# Fitting an antibody to the helical face of an LprI-like domain

The surface covered by this antibody was built mostly from helices, with acidic side chains lying among tyrosines, arginines and small residues. It belonged to a lysozyme inhibitor LprI-like N-terminal domain-containing protein from Gammaproteobacteria.

Target sequence: MLPAVLSAGEDRCKDPITTPDINYCAYQEVLAAEEVMDRYLAASRERFAEEPEVVAAIDTAQESWLEYRDKHCGSVYTLWSGGSVRGLMANQCRLDSTEHRTYELWQAFLTFMDSTPPVLPEPKRDSE

Starting antibody Fv: VH: EVQLVESGGVLVKPGGSLKLSCAASGFSFTSYKMSWVRQTPEKRLEWVATISAVTSKTYYTDDVKGRFTVSRDNARNNLFLQMSHLRSEDTGIYYCSRGGEQGGLEFWGRGTTLTVSS VL: DIQMTQSPTSLSVSVGETVTITCRISENVDNKLAWYQQKEGKSPQLLVYAADRLMDGVPSRFSGSGSGTQYSLKINSLQSEDFGNYYCQHNYKDRITFGGGTKVEIK

Predicted complex (target, then binder):
């Protein structure tokens, strides 16, 4: 499989040209975005750790969001089913959705109503 | 790269207990459902249990309900299967697998072998 | 409970032939049907998910099709590395079921 073929640090993603390299690199961006999201989720849970009902609500929403992302980006894959770019479009969908989710977690749980600096920096917005 | 490494399979007598482990690396563990699948000596694949990514909601095949408990440690990227009241029918290779898109099991470990015999 | 019938149980074929393996399911599923290949001494590997979506790196001679209660895996112009066991699997209402398997071996 593509993940098993490549070790970390190879230049396949510097200027990917072939369809397998393009798809692999899009997948790697999703994994990196998921790692960032995991960090913001963990920080959100930590900030509200003494309020277990808040943590449970965060976890329930995150579980539902994972199912939503799978179904939504599955529908994007289906939209492009006649083209060679279907895998890329679905991975772009997953990347954008994941980066936006990180922003949602940050905005809801890691900021303050006053000028106190956020618990973690503002993440990249999907509009950029 | 995604890696899943199972351990803990041994020879156990009927009625015994055993805990299997799966160490995961190379991905955000909390973003994925995890499953145990076993392969019988006859080469049939049998789903055993699944645990959800975040809320640790569990699902079991009927044969193992009440005997097996799946659990996960998201802080340490470990998946577990606690087994009790083992039967000869539980003999097989136990695979740890990562759930993927649309219910596919995208990555599998190498398996750990459990033999339940007198 | 979901019943799943995979056929044929085995095939004896030559390199270059076309192979079709079929999986029938007792209830309509929402295309959460997957196909796996397992070579001797190895773990299963996902080939096809969501009925017709090839995993990256899977040769284009493999294709999945079907909907509802009947699904197929097709191998066009079978190659020597394609011999092994094949399994269908569905995921429905939080349960996973595997087909009984199909052994594809050299004639």
């Amino acid at each position: 499989m593509l993940p098993a073929v490549l070790s970390a640090g190879e230049d396949r993603c510097k200027d990917p040209i072939t369809t397998p390299d393009i798809n692999y690199c899009a997948y790697q961006e999703v994994l990196a975005a998921e790692e960032v999201m995991d960090r913001y989720l963990a920080a959100s849970r930590e900030r509200f750790a003494e309020e277990p009902e808040v943590v449970a609500a965060i976890d329930t929403a995150q579980e539902s969001w994972l199912e939503y992302r799978d179904k939504h980006c599955g529908s994007v894959y289906t939209l492009w089913s006649g083209g060679s770019v279907r895998g890329l479009m679905a991975n772009q969908c997953r990347l954008d959705s994941t980066e936006h989710r990180t922003y949602e977690l940050w905005q809801a749980f890691l900021t303050f109503m006053d000028s106190t600096p956020p618990v973690l920096p503002e993440p990249k917005r999907d509009s950029e | 790269e995604v890696q899943l490494v199972e351990s803990g399979g041994v020879l156990v007598k009927p009625g015994g207990s055993l805990k299997l482990s799966c160490a995961a690396s190379g991905f955000s563990f909390t973003s994925y459902k995890m499953s145990w699948v076993r392969q019988t000596p006859e080469k049939r694949l049998e789903w055993v249990a699944t645990i959800s990514a975040v809320t640790s909601k569990t699902y079991y095949t009927d044969d193992v309900k009440g005997r097996f408990t799946v659990s996960r440690d998201n802080a340490r990227n470990n998946l577990f299967l606690q087994m009790s009241h083992l039967r000869s029918e539980d003999t097989g290779i136990y695979y740890c697998s990562r759930g993927g898109e649309q219910g596919g099991l995208e990555f599998w470990g190498r398996g750990t072998t459990l033999t339940v015999s007198s | 409970d979901i019943q799943m019938t995979q056929s044929p149980t085995s095939l004896s074929v030559s390199v270059g032939e076309t192979v079709t393996i079929t999986c029938r399911i007792s209830e309509n599923v929402d295309n959460k049907l997957a196909w796996y290949q397992q070579k001797e001494g190895k773990s299963p590997q996902l080939l096809v998910y969501a009925a017709d979506r090839l995993m990256d790196g899977v040769p284009s001679r493999f294709s999945g099709s079907g909907s509802g209660t009947q699904y197929s895996l097709k191998i066009n112009s079978l190659q020597s590395e394609d011999f092994g066991n094949y399994y269908c699997q569905h995921n429905y209402k939080d349960r996973i079921t595997f087909g009984g398997g199909t052994k594809v071996e050299i004639k």

Every structure and outcome here was computed, and no affinity was measured. H: and L: mark heavy- and light-chain residues, numbered sequentially along each chain, while target residues have no prefix. Each step was built on and compared with the baseline, the best design up to that point.

At the start, CDR-H1 lay against Glu34 and Asp38, CDR-H2 met Asp59, Gln62 and Glu63, and CDR-H3 reached Tyr27 and Arg94. CDR-L2 touched Tyr77 and residues near the target's N-terminus.

## 1. L:R53W

L:R53W, in CDR-L2, ranked better than the start and became the baseline. The arginine had rested on Tyr77 and hydrogen-bonded to Thr78 and the Gly74 backbone. Tryptophan gave up those bonds but covered both Tyr77 and Ala90, a patch that plausibly suited a broad ring.

The pose also shifted, so the ring may not have been the whole explanation. L:Asp52 gained a salt bridge with Arg86, L:Asp56 lost its packing against Asn23, and L:Lys32 came near the similarly charged Lys71.

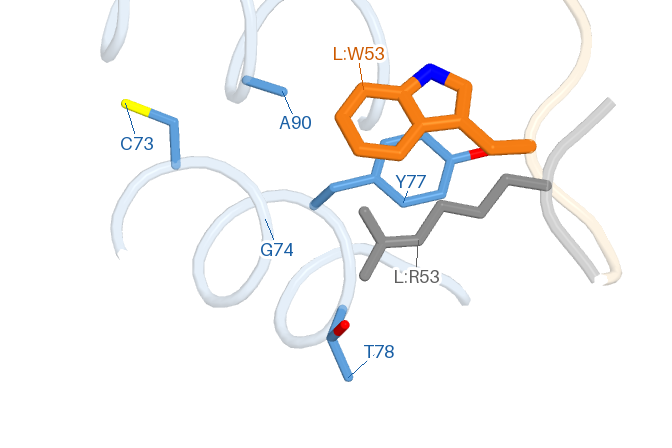
L:R53W beside Gly74, Tyr77, Thr78 and Ala90, with the old side chain gray, the new one orange and target residues blue. These views use one predicted model apiece and draw its polar contacts as dashes; the text goes by what most predictions agree on, which may be fewer bonds.

## 2. H:G26L/H:Y32F

With H:G26L/H:Y32F in CDR-H1, the antibody underperformed badly in silico, and the baseline stayed. No reliable complex emerged, so the new contacts were unknown. H:Gly26 had made no lasting contact, while H:Tyr32 had lain against Glu34 and hydrogen-bonded to it. Phenylalanine lacks the hydroxyl for that bond, but losing a flexible glycine could also have disturbed the loop.

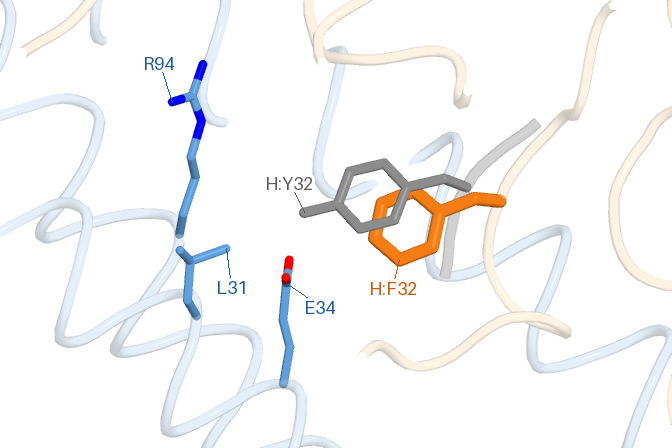
H:Y32F with Leu31, Glu34 and Arg94.

## 3. L:W53I

L:W53I was predicted to bind more weakly, so tryptophan remained. Isoleucine still touched Tyr77 but no longer reached Ala90, and the backbone of H:Gln102 lost its hydrogen bond to Asp70. Being hydrophobic was apparently not enough here: the side chain seemed to need the breadth to span the patch.

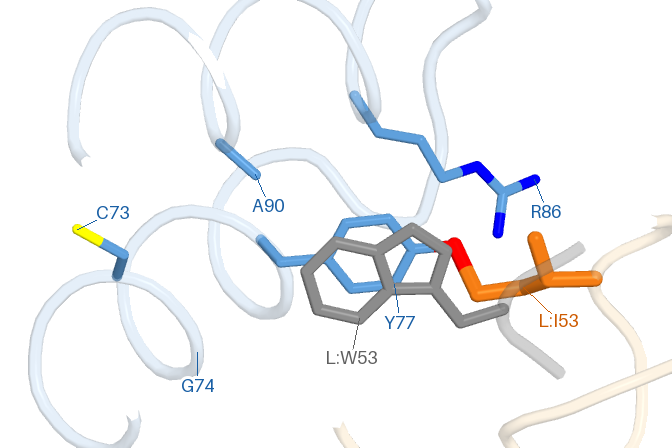
L:W53I with Gly74, Tyr77, Arg86 and Ala90.

## 4. H:E101Y

H:E101Y, in CDR-H3, ranked about level with the baseline and was not adopted. The glutamate had sat against both Arg94 and Asp70, forming a salt bridge with the arginine while facing a like charge on the aspartate. Tyrosine kept the packing and removed both the attraction and the repulsion, which may have roughly cancelled.

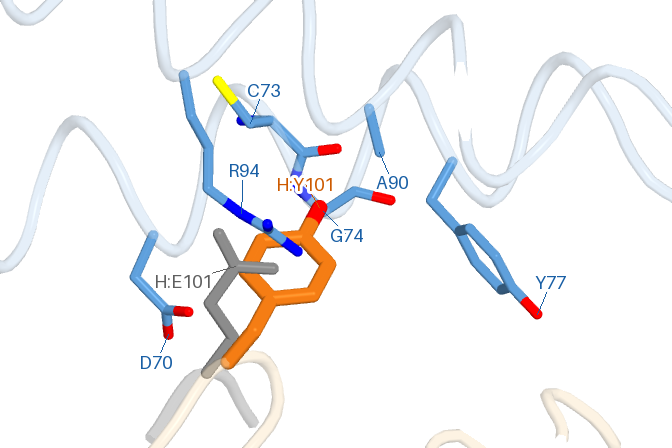
H:E101Y with Asp70, Tyr77 and Arg94.

## 5. H:G26T/H:Y32H

The pair H:G26T/H:Y32H ranked worse and was set aside. Threonine, like glycine before it, made no persistent contact. Histidine only grazed Glu34, losing the tyrosine's hydrogen bond and most of its packing. That was the visible cost, although an effect of position 26 on loop shape could not be excluded.

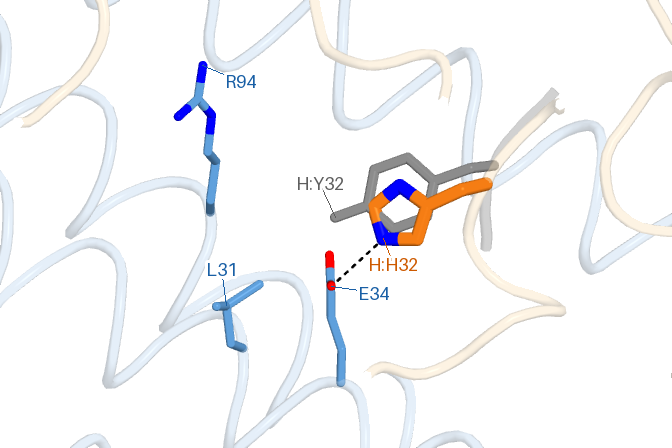
H:Y32H with Leu31, Glu34 and Arg94.

## 6. H:S52T

The ranking hardly moved with H:S52T, in CDR-H2, and the baseline stood. Serine had hydrogen-bonded to Glu63, whereas threonine, with its extra methyl group, simply leaned against it. Elsewhere, L:Trp53 gained contact with Gly74, H:Val54 lost its packing against Glu63, and the bridge from L:Asp52 to Arg86 disappeared. These exchanges seemed to balance.

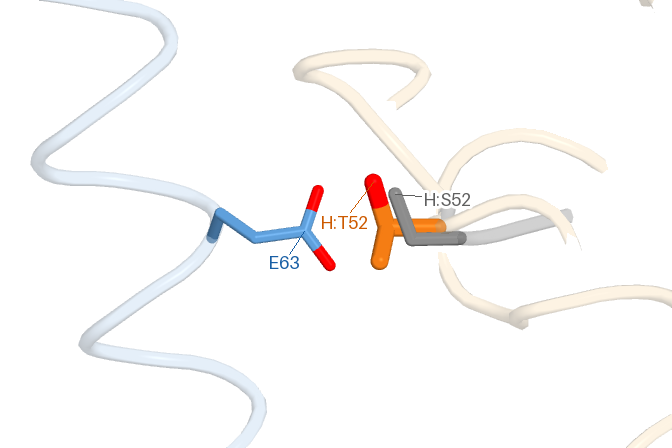
H:S52T beside Glu63.

## 7. H:G100N/L:W53M

H:G100N/L:W53M was predicted to bind far more weakly and was dropped. Neither glycine nor asparagine held a contact at this CDR-H3 position. Methionine, like isoleucine earlier, kept Tyr77 but missed Ala90.

The pose moved as well. H:Ser28 gained a hydrogen bond to Asp38, but H:Thr55 lost one to Glu63, H:Gln102 lost its backbone bond to Asp70, and H:Glu101 no longer nestled against Arg94. The missing ring and a less flexible CDR-H3 could each have contributed.

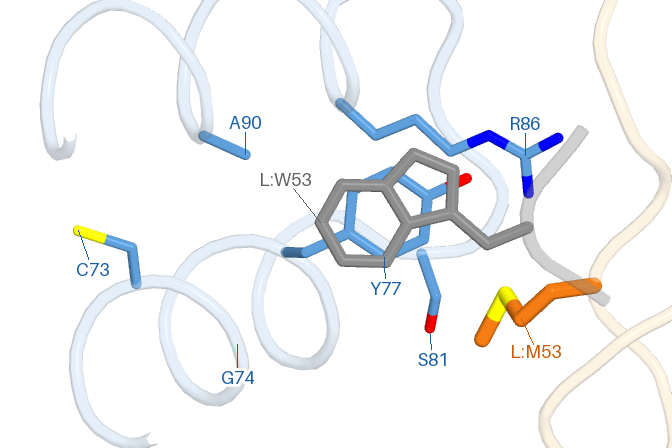
L:W53M with Gly74, Tyr77, Arg86 and Ala90.

## 8. H:S28L/H:V54S

A large fall in rank followed H:S28L/H:V54S, leaving the baseline in place. The variant could not be positioned on the target with confidence. H:Ser28 had touched Glu34, and H:Val54 had fitted against Asp59, Gln62 and Glu63, with a backbone hydrogen bond to the last. Leucine might have crowded the first site, or serine underfilled the second; the pair could not separate these possibilities.

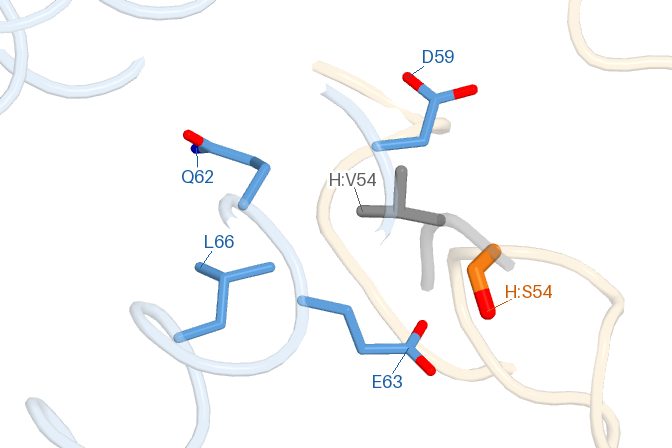
H:V54S, laid onto the baseline's pose, with Asp59, Gln62, Glu63 and Leu66.

## 9. H:E101Y/L:K32E

H:E101Y/L:K32E outperformed the baseline in silico, and both replacements were carried forward. In CDR-L1, L:Lys32 had faced the positive charge of Lys71. Glutamate turned that repulsion into a salt bridge, though it also lay near the negative Asp70. H:Tyr101 rested on Arg94, without the old glutamate's salt bridge or its close approach to Asp70.

H:E101Y alone had been neutral on the same baseline, so the gain pointed to the charge reversal. The tyrosine may still have helped by keeping another acid away from Asp70.

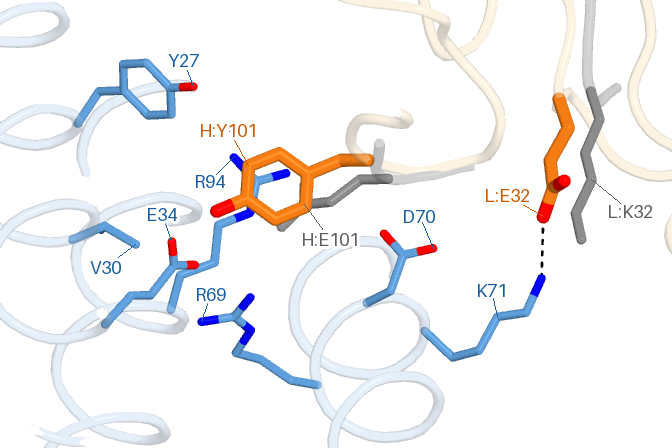
H:E101Y/L:K32E with Tyr27, Asp70, Lys71 and Arg94.

## 10. H:Y32K/H:Q102E

H:Y32K/H:Q102E ranked far worse and was not kept. Lysine replaced the tyrosine's packing and hydrogen bond at Glu34 with a salt bridge, but approached the positive Arg69. H:Glu102 bridged to Lys71, while the backbone bond from that position to Asp70 vanished, as did the one from H:Ala53 to Glu63. The new salt bridges apparently could not repay the repulsion and lost contacts, though neither replacement could be blamed alone.

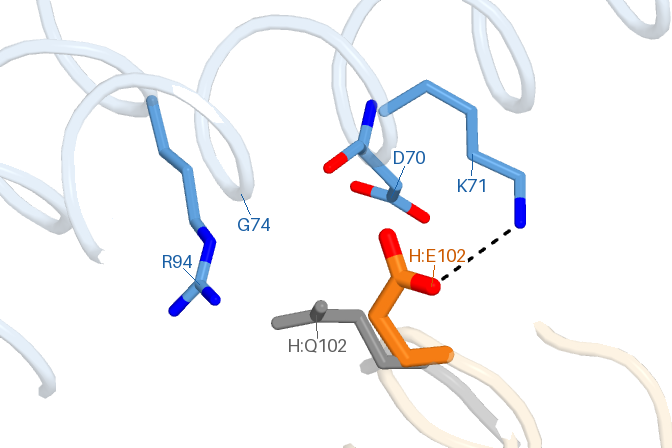
H:Q102E with Asp70, Lys71, Gly74 and Arg94.

## 11. H:Y101S/H:Q102W

Weaker binding was predicted for H:Y101S/H:Q102W, and the baseline held. H:Ser101 hydrogen-bonded to Asp70 but gave up the tyrosine's contact with Arg94. H:Trp102 settled against Gly74 and lost the glutamine's backbone bond to Asp70. Moving the aromatic bulk along the loop seemed a poor trade, with either replacement possibly responsible.

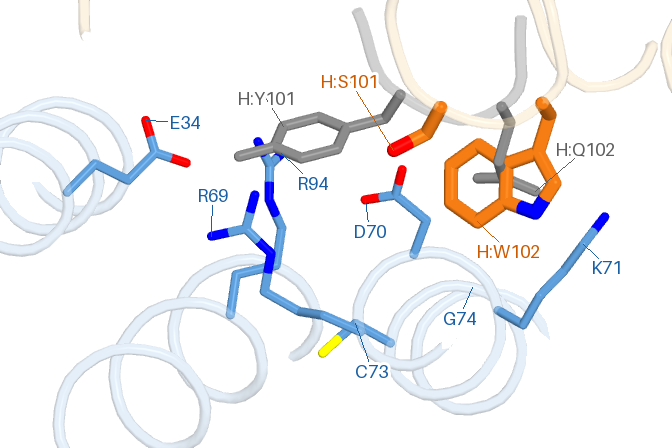
H:Y101S/H:Q102W with Asp70, Gly74 and Arg94.

## 12. L:Y49I

The framework replacement L:Y49I performed much like the baseline in silico and was not taken up. Tyrosine had hydrogen-bonded to Arg94, while isoleucine made no regular contact. Meanwhile, H:Gln102 gained a hydrogen bond to the Asp70 backbone, and L:Asp56 regained its packing against Asn23. The tyrosine's bond was either minor or offset by these gains.

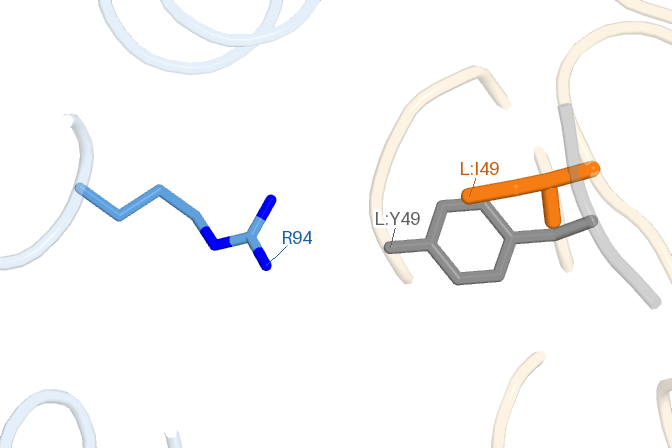
L:Y49I near Arg94.

## 13. H:Y101D

H:Y101D underperformed by a wide margin in silico, so tyrosine stayed. Aspartate formed a salt bridge with Arg94 in place of the ring's packing, but pressed against the like-charged Asp70. Glutamate had made similar contacts and matched tyrosine in step 4, so charge alone did not explain the drop. Perhaps the shorter side chain had less freedom to avoid Asp70, or L:Glu32 now made the neighborhood too acidic.

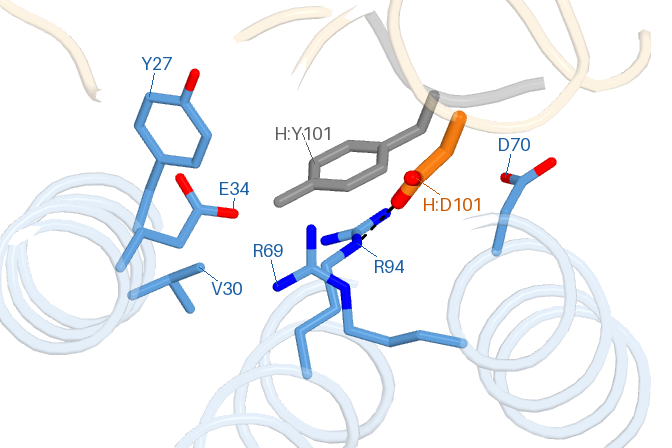
H:Y101D with Tyr27, Asp70 and Arg94.

## 14. H:S52T/H:R98K

H:S52T/H:R98K was predicted to bind more tightly and became the baseline. H:Ser52 had hydrogen-bonded to Glu63, and H:Arg98, in CDR-H3, to Tyr27. Their replacements merely brushed those partners, so the contacts did not explain the gain. The neutral result for H:S52T in step 6 hinted at the lysine or the combination, but that came from an earlier baseline, and H:R98K was never tried alone.

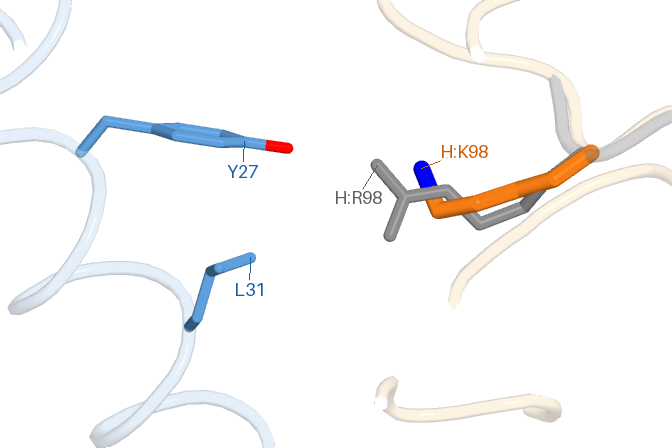
H:R98K with Tyr27 and Leu31.

## 15. L:Y49F

L:Y49F left the ranking essentially unchanged, and tyrosine was retained. Removing the hydroxyl ended the hydrogen bond to Arg94, and the ring made no consistent target contact. H:Thr52 gained a hydrogen bond to Glu63, and H:Gln102 gained bonds to the backbone and side chain of Asp70. As with isoleucine, the interface seemed able to absorb the loss.

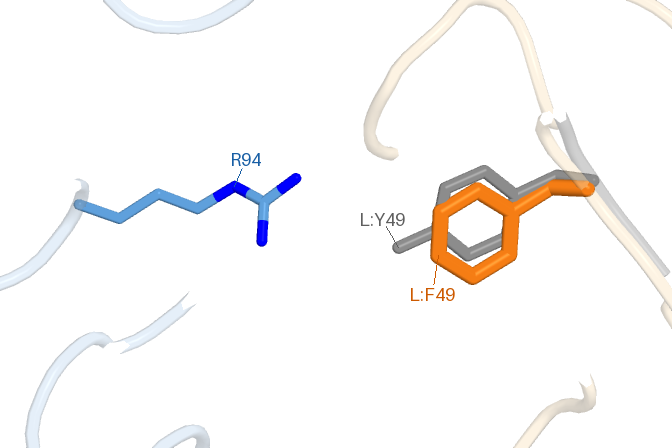
L:Y49F near Arg94.

## What this surface asked of a binder

The best design came from step 14. It carried H:S52T/H:R98K/H:E101Y/L:K32E/L:R53W, ranked far better than the start and had a confidently predicted interface.

Final antibody Fv: VH: EVQLVESGGVLVKPGGSLKLSCAASGFSFTSYKMSWVRQTPEKRLEWVATITAVTSKTYYTDDVKGRFTVSRDNARNNLFLQMSHLRSEDTGIYYCSKGGYQGGLEFWGRGTTLTVSS VL: DIQMTQSPTSLSVSVGETVTITCRISENVDNELAWYQQKEGKSPQLLVYAADWLMDGVPSRFSGSGSGTQYSLKINSLQSEDFGNYYCQHNYKDRITFGGGTKVEIK

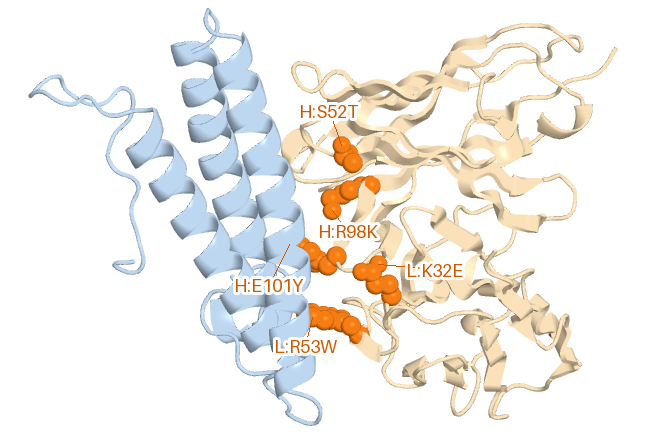
The final complex, with the target pale blue, the antibody pale orange and side chains that differ from the start as orange spheres.

The predictions favored a broad aromatic side chain at L:53, where tryptophan finally lay across Tyr77, Gly87, Ala90 and Arg94. They favored an acid at L:32 facing Lys71, accompanied by a neutral ring at H:101 against Tyr27 and Arg94. Acidic L:Asp52 and L:Asp56 completed this side with salt bridges to Arg86 and Arg12.

The target's acidic stretch was met largely by uncharged residues. H:Tyr32 supplied a ring and a hydroxyl to Glu34, with small polar H:Ser28 beside it and H:Thr30 bonding to Asp38. H:Ala53, H:Val54 and H:Thr55 offered backbone hydrogen bonds to Glu63, with the valine and threonine also fitting against Asp59. H:Gln102 bonded to Asp70 through its backbone. Every variant that changed H:Ser28, H:Tyr32, H:Val54 or H:Gln102 ranked worse, although each carried a second replacement. L:49 was more forgiving, as was serine versus threonine at H:52, and the best design had lysine at H:98 without a clear structural reason.

The predictions argued against narrower hydrophobic side chains at L:53, aspartate at H:101, and salt bridges bought at the cost of packing or backbone bonds. With Arg69, Asp70, Lys71 and Arg94 so close together, they favored weighing each new charge against all its neighbors as well as the partner it could pair with.